# Reading a nanobody interface on ribosomal protein uL29

A helical surface that mixes oily side chains with charged ones poses a chemical problem: a binder must cover the nonpolar atoms without leaving nearby charges stripped of water and unpaired. Here that surface belongs to the bacterial large ribosomal subunit protein uL29, and the binder is a nanobody (VHH).

Target sequence: MSTNKWFKEEKLRDKSVSELRDMARELKSLSFTHRMDRLSGKLENYRMIPQTRRRLAAVYNLIREKELNGGAK

Starting nanobody: QVQLQESGGGLEQPGGSLRLSCATSGVTSSIFSVGWYRQAPGKQRELVATFAGRRITLYADFVEGRFTISRDNAKNTVYLQMNGLRPEDTAVYYCHAELIRGSPLDRTGYWGQGTQVTVSS

Backbone model:
């Protein structure tokens, strides 16, 4: 539900596949940083971990969708 | 000396709008994240919205699309546009920034003093 609102607010469908891949790399790096912060006791908002995972999944699904549509052409 | 100066809080009616601003200064290293937290009386401080890196924004679930985080890098300012305000949004809103000291895993956090947002019928 909140992932769908994030999806619309960031206008992800308007972004190129290249931009979406950059976002995915950033989300993966952020997910790693959050997990390391949690292990060292630095993470102040541990709810970021599942949110980041959900965002990453939504970005990958959109990339897959765009590649299938572009590949069909 | 990193400084975060919040402004734009105030009293609003349900359904109203406010725009919060956070001006940053004294930043000499890369920003890892910058955004907004809030704390209502008797509650823990909680994330509202934040930029995390260059392209990623994160919003708390309770935002439900009502708030939008944005920034103007030329002015070193981060904004929170708050629409559809509800009494439950009443809180002190804090700007928070994390600066990278040497690697993304070595960061220093800074808090502003907070700006009060009050939503009453």
């Amino acid at each position: 539900m909140s992932t769908n609102k994030w999806f619309k607010e960031e206008k992800l469908r308007d972004k190129s596949v290249s931009e979406l891949r950059d976002m995915a790399r950033e989300l993966k790096s952020l997910s790693f940083t959050h997990r390391m912060d949690r292990l060292s006791g630095k993470l102040e908002n541990y709810r970021m971990i599942p949110q980041t995972r959900r965002r990453l999944a939504a970005v990958y699904n959109l990339i897959r969708e765009k590649e299938l549509n572009g590949g069909a052409k | 000396q990193v400084q975060l100066q919040e402004s734009g809080g105030g009293l609003e009616q349900p359904g109203g709008s406010l725009r919060l601003s956070c001006a940053t200064s004294g930043v000499t290293s890369s920003i890892f994240s910058v955004g907004w937290y809030r704390q209502a009386p008797g509650k823990q401080r909680e994330l509202v919205a934040t930029f995390a890196g260059r392209r990623i924004t994160l919003y708390a679930d309770f935002v439900e699309g009502r708030f939008t985080i944005s920034r103007d890098n030329a002015k070193n300012t981060v904004y929170l546009q708050m629409n559809g305000l509800r009494p439950e949004d009443t809180a002190v809103y804090y700007c928070h920034a994390e600066l990278i000291r040497g690697s993304p895993l070595d960061r220093t956090g800074y808090w502003g003093q907070g700006t009060q947002v009050t939503v009453s019928s």

Residues are numbered sequentially along each chain, without an antibody numbering scheme. All structures and effects described here come from computational prediction of the interface, and none is measured. Each trial changes the parent, meaning the best design so far, and is compared with it. A change is carried forward only when its variant becomes the parent.

## CDR2 and the target's helical face

Q: In trial 1, is the binder's Gly53 to Phe change predicted to cost affinity?

A: No, predicted affinity rises. Gly53, in CDR2, only grazes the target's Glu26, whereas phenylalanine lies against Glu26, Ser29 and Leu30. The ring probably covers helix surface that glycine, with no side chain, leaves open. This variant becomes the parent.

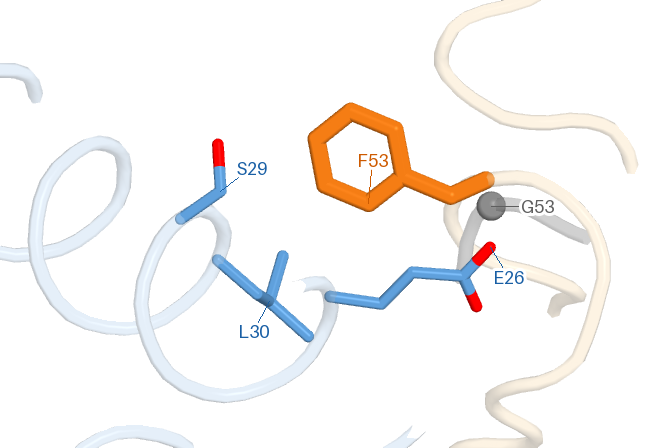
Gly53 to Phe beside the target's Glu26, Ser29 and Leu30, with the old residue in gray, the new in orange and the target's residues in blue. These views use one predicted model apiece and draw its polar contacts as dashes; the description keeps to bonds found in a majority of the models.

Q: Is modelled binding enhanced in trial 2 by Ala52 to Ser and Ile56 to Ser in CDR2, with Arg107 to Thr in CDR3?

A: No, it is greatly diminished, and no reliable complex emerges. In the parent, Ala52 touches the target's Leu30, Ile56 rests on its Glu26 and Leu27, and Arg107 forms a salt bridge with its Asp37. Two nonpolar side chains and a charge go at once, so none can be singled out.

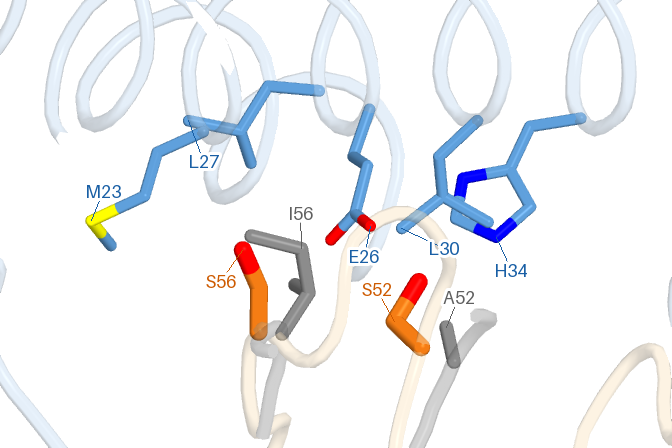
Ile56 to Ser and Ala52 to Ser, laid onto the parent's pose near the target's Met23, Glu26, Leu27 and Leu30.

Q: Does Ile56 to Thr alone, in trial 3, favour predicted binding or disfavour it?

A: It strongly disfavours it, leaving the binder's placement uncertain. Threonine shares isoleucine's branching near the backbone but is shorter and carries a hydroxyl. The surface at the target's Glu26 and Leu27 seems to need isoleucine's particular nonpolar shape.

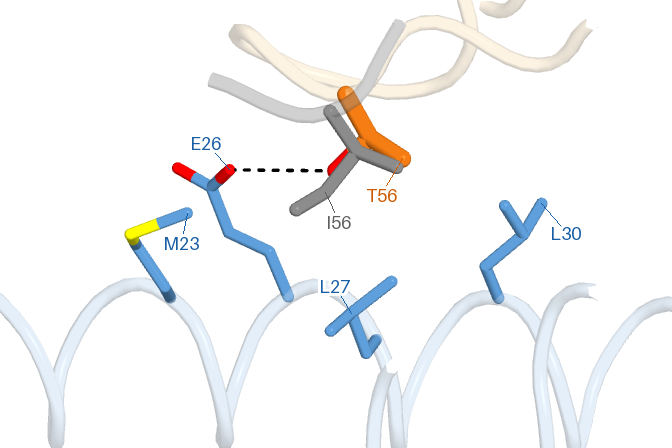
Ile56 to Thr with the target's Met23, Glu26, Leu27 and Leu30.

Q: Does the Thr57 to Pro variant of trial 4 lose predicted affinity?

A: Yes, heavily, and it has no dependable docked structure. The parent's Thr57, in CDR2, makes a backbone hydrogen bond with the target's Arg55. Proline lacks an amide hydrogen and restricts the backbone, so it may disturb that bond or the shape of the loop.

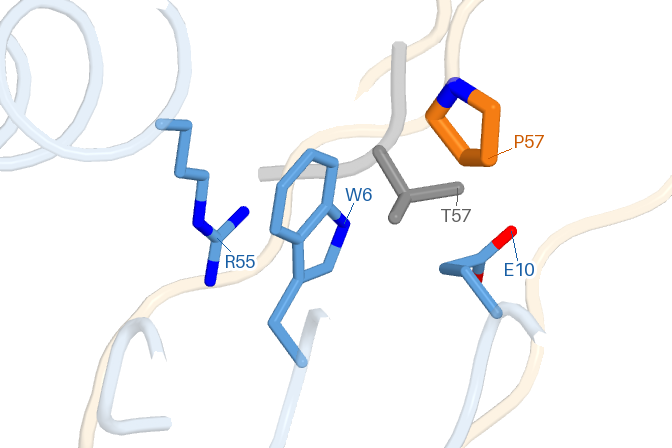
Thr57 to Pro near the target's Trp6, Glu10 and Arg55.

## CDR1 and CDR2 around the target's Glu26 and Leu30

Q: In trial 5, is computed binding enhanced by changing the binder's Phe32 to Asp?

A: No, it falls sharply, and the model cannot settle on a complex. This CDR1 ring sits against the target's Leu30 and Thr33. Aspartate would replace a broad nonpolar contact with a small charged group that is costly to bury beside leucine.

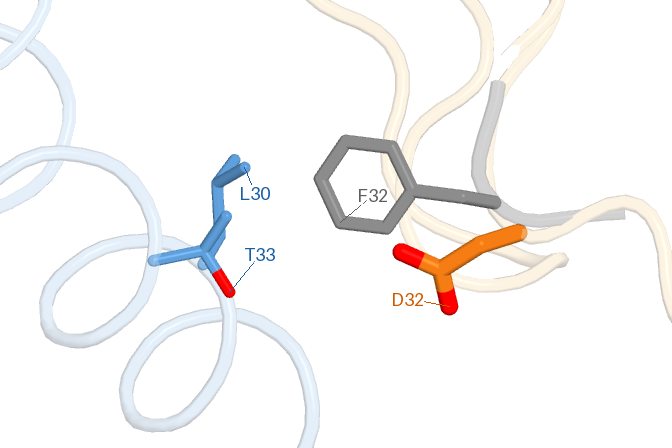
The binder's Phe32 to Asp beside the target's Leu30 and Thr33.

Q: Does Arg54 to Lys, in trial 6, favour or disfavour modelled binding?

A: It favours it. Arg54, in CDR2, only brushes the target's Glu26, while Lys54 makes a backbone hydrogen bond with that residue. Both side chains are positive, so the gain may reflect a slight repositioning of the loop. Lys54 joins Phe53 in the new parent.

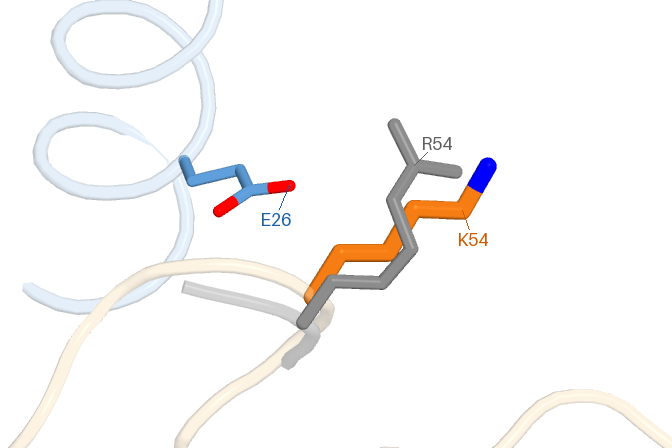
Arg54 to Lys next to the target's Glu26.

Q: Is affinity predicted to drop in trial 7, with Phe53 to Leu, Ile56 to Met and Arg107 to Ser?

A: Yes, steeply, with no trustworthy arrangement of the two chains. The parent's Phe53 covers the target's Glu26, Ser29 and Leu30, its Ile56 meets Met23, Glu26 and Leu27, and its Arg107 pairs with Asp37. The trial reshapes both nonpolar contacts and removes the charge, so it cannot assign blame.

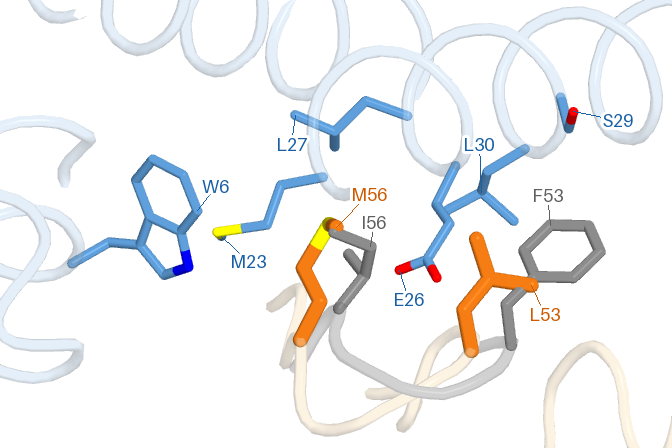
Ile56 to Met and Phe53 to Leu among the target's Met23, Glu26, Leu27, Ser29 and Leu30.

Q: Does Phe53 to Leu on its own enhance predicted binding in trial 8?

A: No, it diminishes it. Leucine keeps the contact with the target's Glu26 but gives up Ser29 and Leu30. Elsewhere, the binder's Thr57 loses a hydrogen bond to the target's Trp6, while its Tyr59 gains a backbone hydrogen bond with Gln51. Being nonpolar is apparently not enough at position 53, where the ring's reach seems to matter.

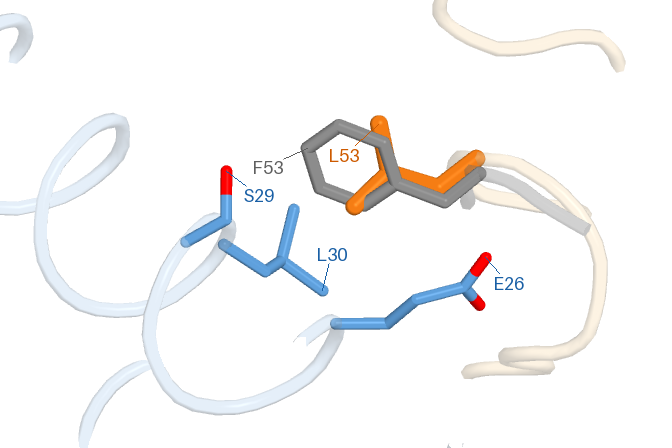
Phe53 to Leu with the target's Glu26, Ser29 and Leu30.

## CDR2 together with CDR3

Q: Do Phe53 to Asn, Lys54 to Val and Leu105 to Trp favour or disfavour computed binding in trial 9?

A: They disfavour it greatly, and the docking becomes unreliable. The parent's Leu105, in CDR3, fits against the target's Phe32, Thr33 and Met36, where tryptophan might be too bulky. However, the variant also removes the ring at 53 and replaces the lysine whose backbone bonds to the target's Glu26, so the cause stays open.

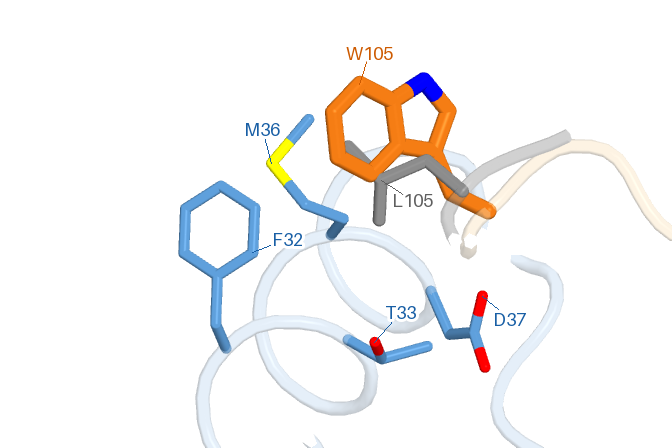
Leu105 to Trp near the target's Phe32, Thr33, Met36 and Asp37.

Q: In trial 10, do Phe53 to Ser, Ile100 to Arg and Pro104 to Ser lower predicted affinity?

A: Yes, they do. Ser53 touches and hydrogen bonds to the target's Glu26 but reaches neither Ser29 nor Leu30. The binder's Lys54 and Ile56 lose their contacts with Glu26, and Thr57 its bond to Trp6, although the framework's Asp61 gains a bond to the target's Gln51. In CDR3, position 100 has no steady contact and position 104 only skims the target's Ser29 and Thr33, before and after. Losing the ring is therefore the likeliest cause, though it is not isolated here.

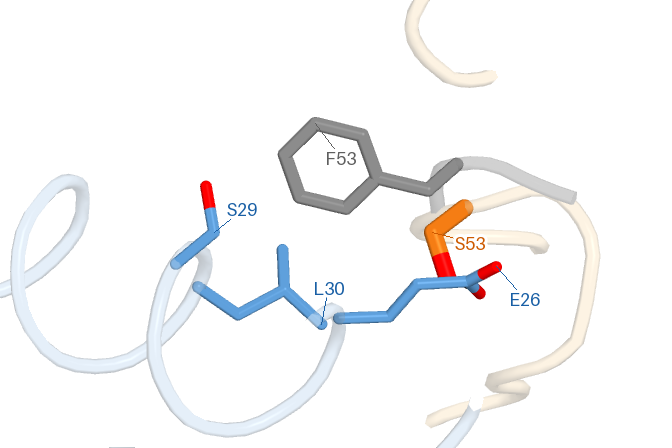
Phe53 to Ser beside the target's Glu26, Ser29 and Leu30.

Q: Is modelled binding enhanced by Pro104 to Leu in trial 11?

A: Yes, it is enhanced. Proline only skims the target's Ser29 and Thr33, whereas leucine settles against Ser29, though the neighbouring Leu105 loses its contact with Thr33. A longer side chain or a freer CDR3 backbone may account for the gain. The parent now carries Phe53, Lys54 and Leu104.

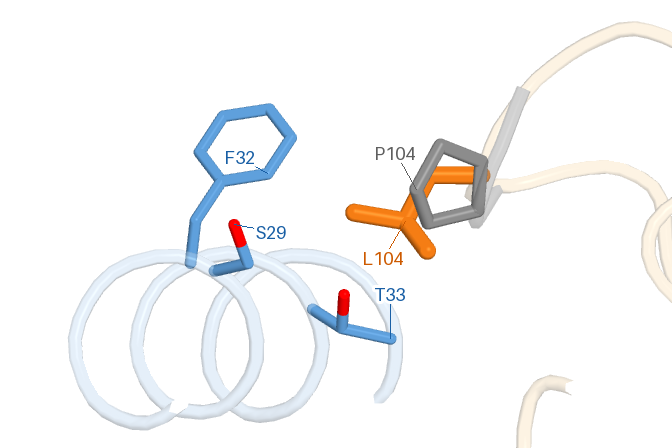
Pro104 to Leu near the target's Ser29, Phe32 and Thr33.

Q: Do Ile56 to Val, Thr57 to Pro and Leu104 to Ser favour or disfavour predicted binding in trial 12?

A: They disfavour it severely, and no credible complex forms. In the parent, Ile56 meets the target's Met23, Glu26 and Leu27, and Leu104 its Ser29. Thr57 hydrogen bonds to the target's Trp6 and Glu10 and makes the backbone bond with its Arg55. Proline at 57 is very damaging alone in trial 4, so this result says little about the valine or serine.

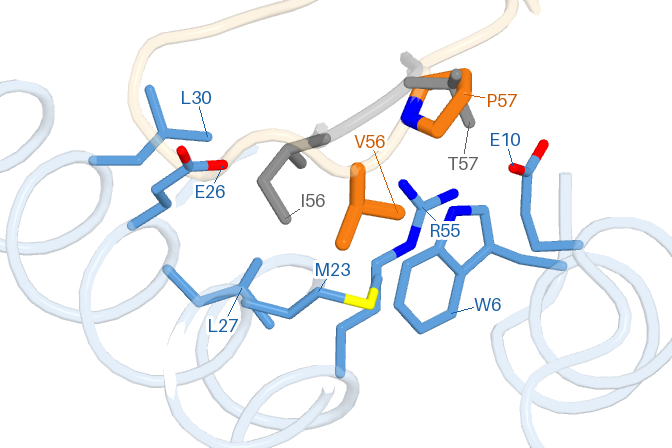
Ile56 to Val and Thr57 to Pro, laid onto the parent's pose near the target's Trp6, Glu10, Met23, Leu27 and Arg55.

Q: Does the Ile56 to Met variant of trial 13 lose computed affinity?

A: Yes, a great deal, and its position on the target is unresolved. Methionine is nonpolar and similar in volume to isoleucine, but unbranched and more flexible. Taken with threonine, this suggests that the target's Met23, Glu26 and Leu27 select for shape as well as oiliness. This change alone could explain trial 7.

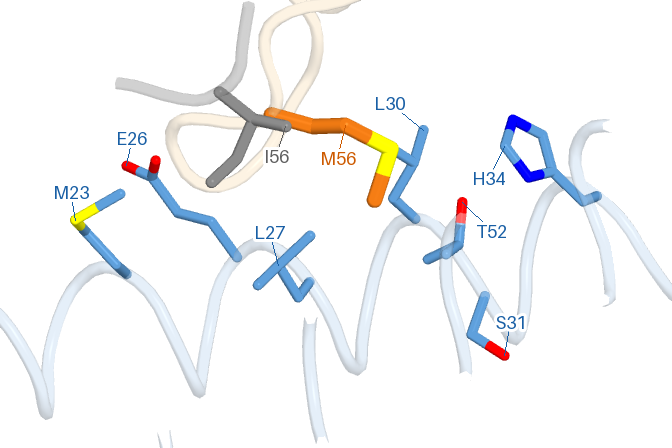
Ile56 to Met, laid onto the parent's pose near the target's Met23, Glu26, Leu27 and Leu30.

Q: Is predicted binding enhanced in trial 14 by Phe53 to Ser, Arg55 to Gln and Tyr59 to His, all in CDR2?

A: No, it is much diminished. The binder's Arg55 forms salt bridges with the target's Asp22 and Glu26, and neutral glutamine loses both, though it still touches Met23 and hydrogen bonds to Glu26. Ser53 again reaches only Glu26, while His59 touches the target's Met1 as tyrosine does. The binder's Phe32, Ile56 and Thr57 also lose contacts with Leu30, Glu26 and Trp6, respectively. The missing charge and ring may both contribute.

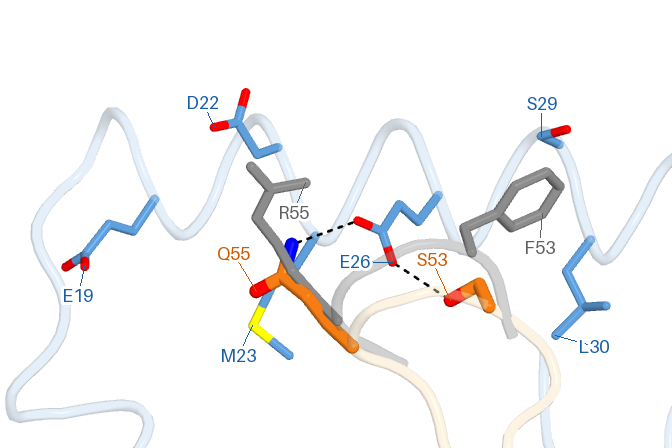
The binder's Arg55 to Gln and Phe53 to Ser, with the target's Asp22, Met23, Glu26, Ser29 and Leu30.

Q: Does Thr108 to Ile, in trial 15, favour or disfavour modelled binding?

A: Neither, it seems. This CDR3 position makes no steady contact with the target as either residue, so the extra nonpolar surface probably has nothing to cover. The parent keeps threonine.

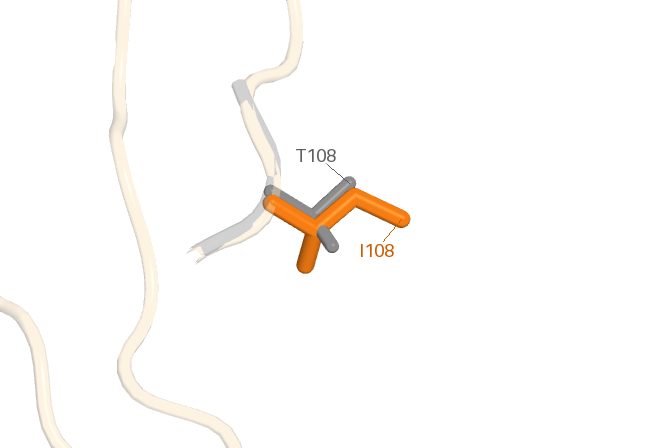
Thr108 to Ile, with no target residue close enough to draw.

## Positions 56 to 59 and the flanks of CDR3

Q: In trial 16, are Leu58 to Gln, Tyr59 to Lys and Ile100 to Pro predicted to cost affinity?

A: No, predicted affinity rises. Lys59 keeps tyrosine's contact with the target's Met1 and adds a salt bridge to Glu9. Gln58 trades leucine's packing against the target's Leu30 and Met48 for glancing contacts with those residues and with His34, Gln51 and Arg55. Position 100 still has no steady contact, and Leu104 slips off the target's Ser29. The new charge pair is a plausible source of the gain, but no variant isolates it. All three changes enter the parent.

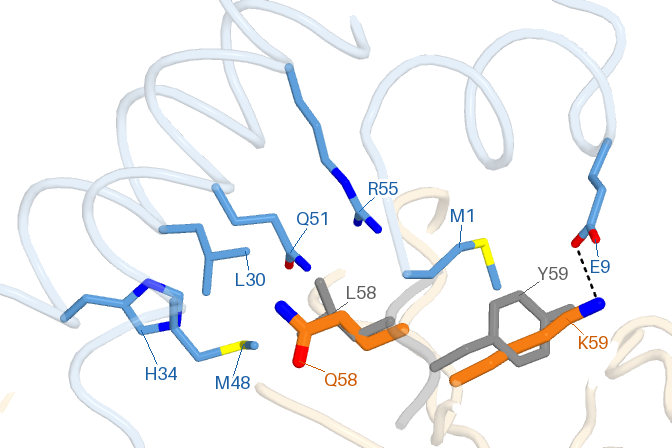
Leu58 to Gln and Tyr59 to Lys, with the target's Met1, Glu9, Leu30, Met48, Gln51 and Arg55.

Q: Does Thr108 to Ile enhance computed binding on this parent, in trial 17?

A: No, it is essentially unaltered. Neither side chain engages the target steadily, even with proline now at position 100, and the change is not kept.

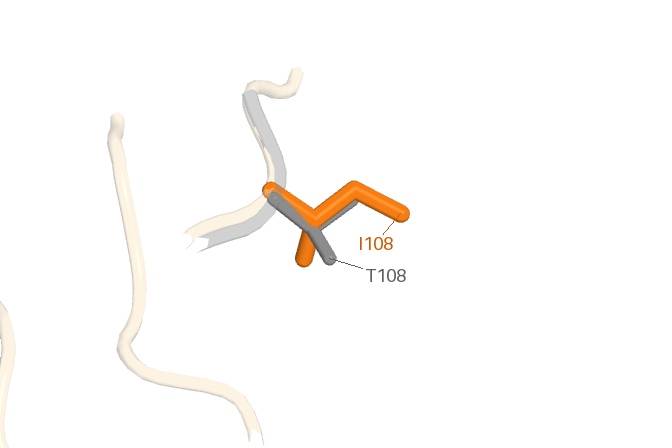
Thr108 to Ile, again with no target residue near enough to show.

Q: Does Ile56 to Thr favour or disfavour predicted binding on this parent, in trial 18?

A: It strongly disfavours it, and again no convincing complex appears. The changes gathered since trial 3 do not seem to make up for disturbing isoleucine's fit against the target's Met23, Glu26 and Leu27.

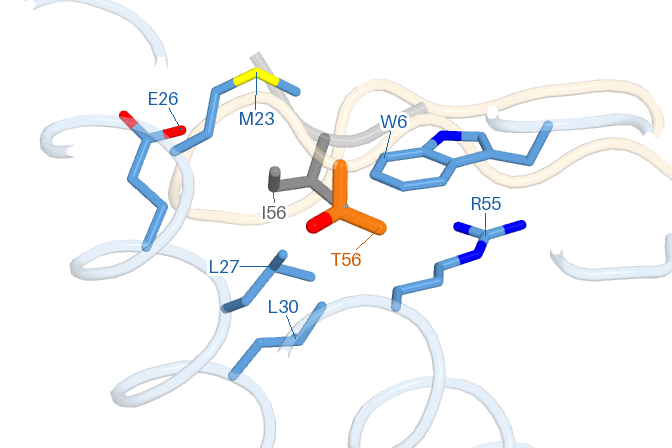
Ile56 to Thr, laid onto the parent's pose near the target's Met23, Glu26, Leu27 and Leu30.

Q: Does the Gln58 to Glu variant of trial 19 lose modelled affinity?

A: No, it is roughly preserved. In place of glutamine's light contacts, glutamate hydrogen bonds to the target's Gln51 and forms a salt bridge with the target's Arg55. Meanwhile, the binder's Arg55 comes close to the target's Arg25, a like charge. That repulsion, or the cost of taking glutamate out of water, may offset the new bonds. The parent keeps glutamine.

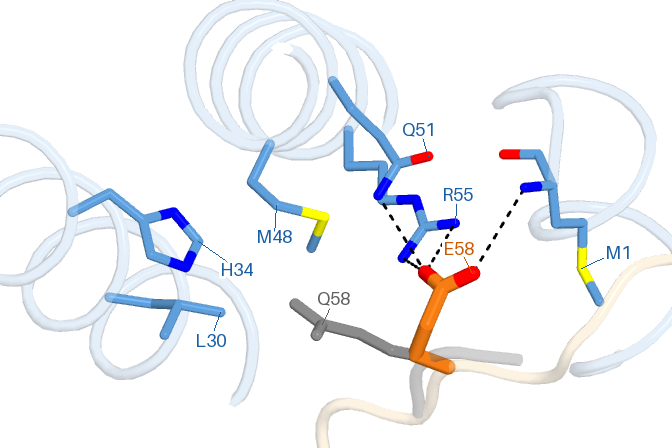
Gln58 to Glu near the target's His34, Met48, Gln51 and Arg55.

## The whole interface

The best design is the variant from trial 16, carrying Gly53 to Phe, Arg54 to Lys, Leu58 to Gln, Tyr59 to Lys, Ile100 to Pro and Pro104 to Leu. It is predicted to bind far better than the starting nanobody, with a confidently modelled interface.

Final nanobody: QVQLQESGGGLEQPGGSLRLSCATSGVTSSIFSVGWYRQAPGKQRELVATFAFKRITQKADFVEGRFTISRDNAKNTVYLQMNGLRPEDTAVYYCHAELPRGSLLDRTGYWGQGTQVTVSS

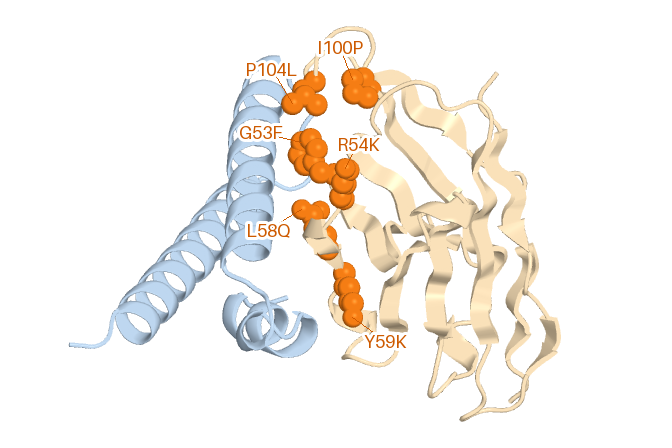
The final complex, with the target in pale blue, the binder in pale orange and the side chains that differ from the start as orange spheres.

The predictions favour a binder that covers the target's helix from Met23 to Thr33 with well-fitted nonpolar side chains. That means isoleucine at binder position 56 and phenylalanine at 32 and 53, with Ala52 beside the target's Leu30. Around this core, they favour Thr57 bonding to the target's Trp6, Glu10 and Arg55, and Lys54 making its backbone bond to Glu26.

The best design also pairs the binder's Arg55 with the target's Asp22 and Glu26, Lys59 with Glu9, and Arg107 with Asp37, while Leu105 rests on the target's Phe32 and Met36. These four positions change only alongside others, so their individual worth is less certain. Leucine is preferred to proline at 104, although its contact with Ser29 does not persist.

The predictions argue against threonine or methionine at 56, proline at 57, aspartate at 32 and a smaller side chain at 53. They show no clear reward for adding a negative charge at 58, or nonpolar bulk at 108, where the binder does not steadily touch the target.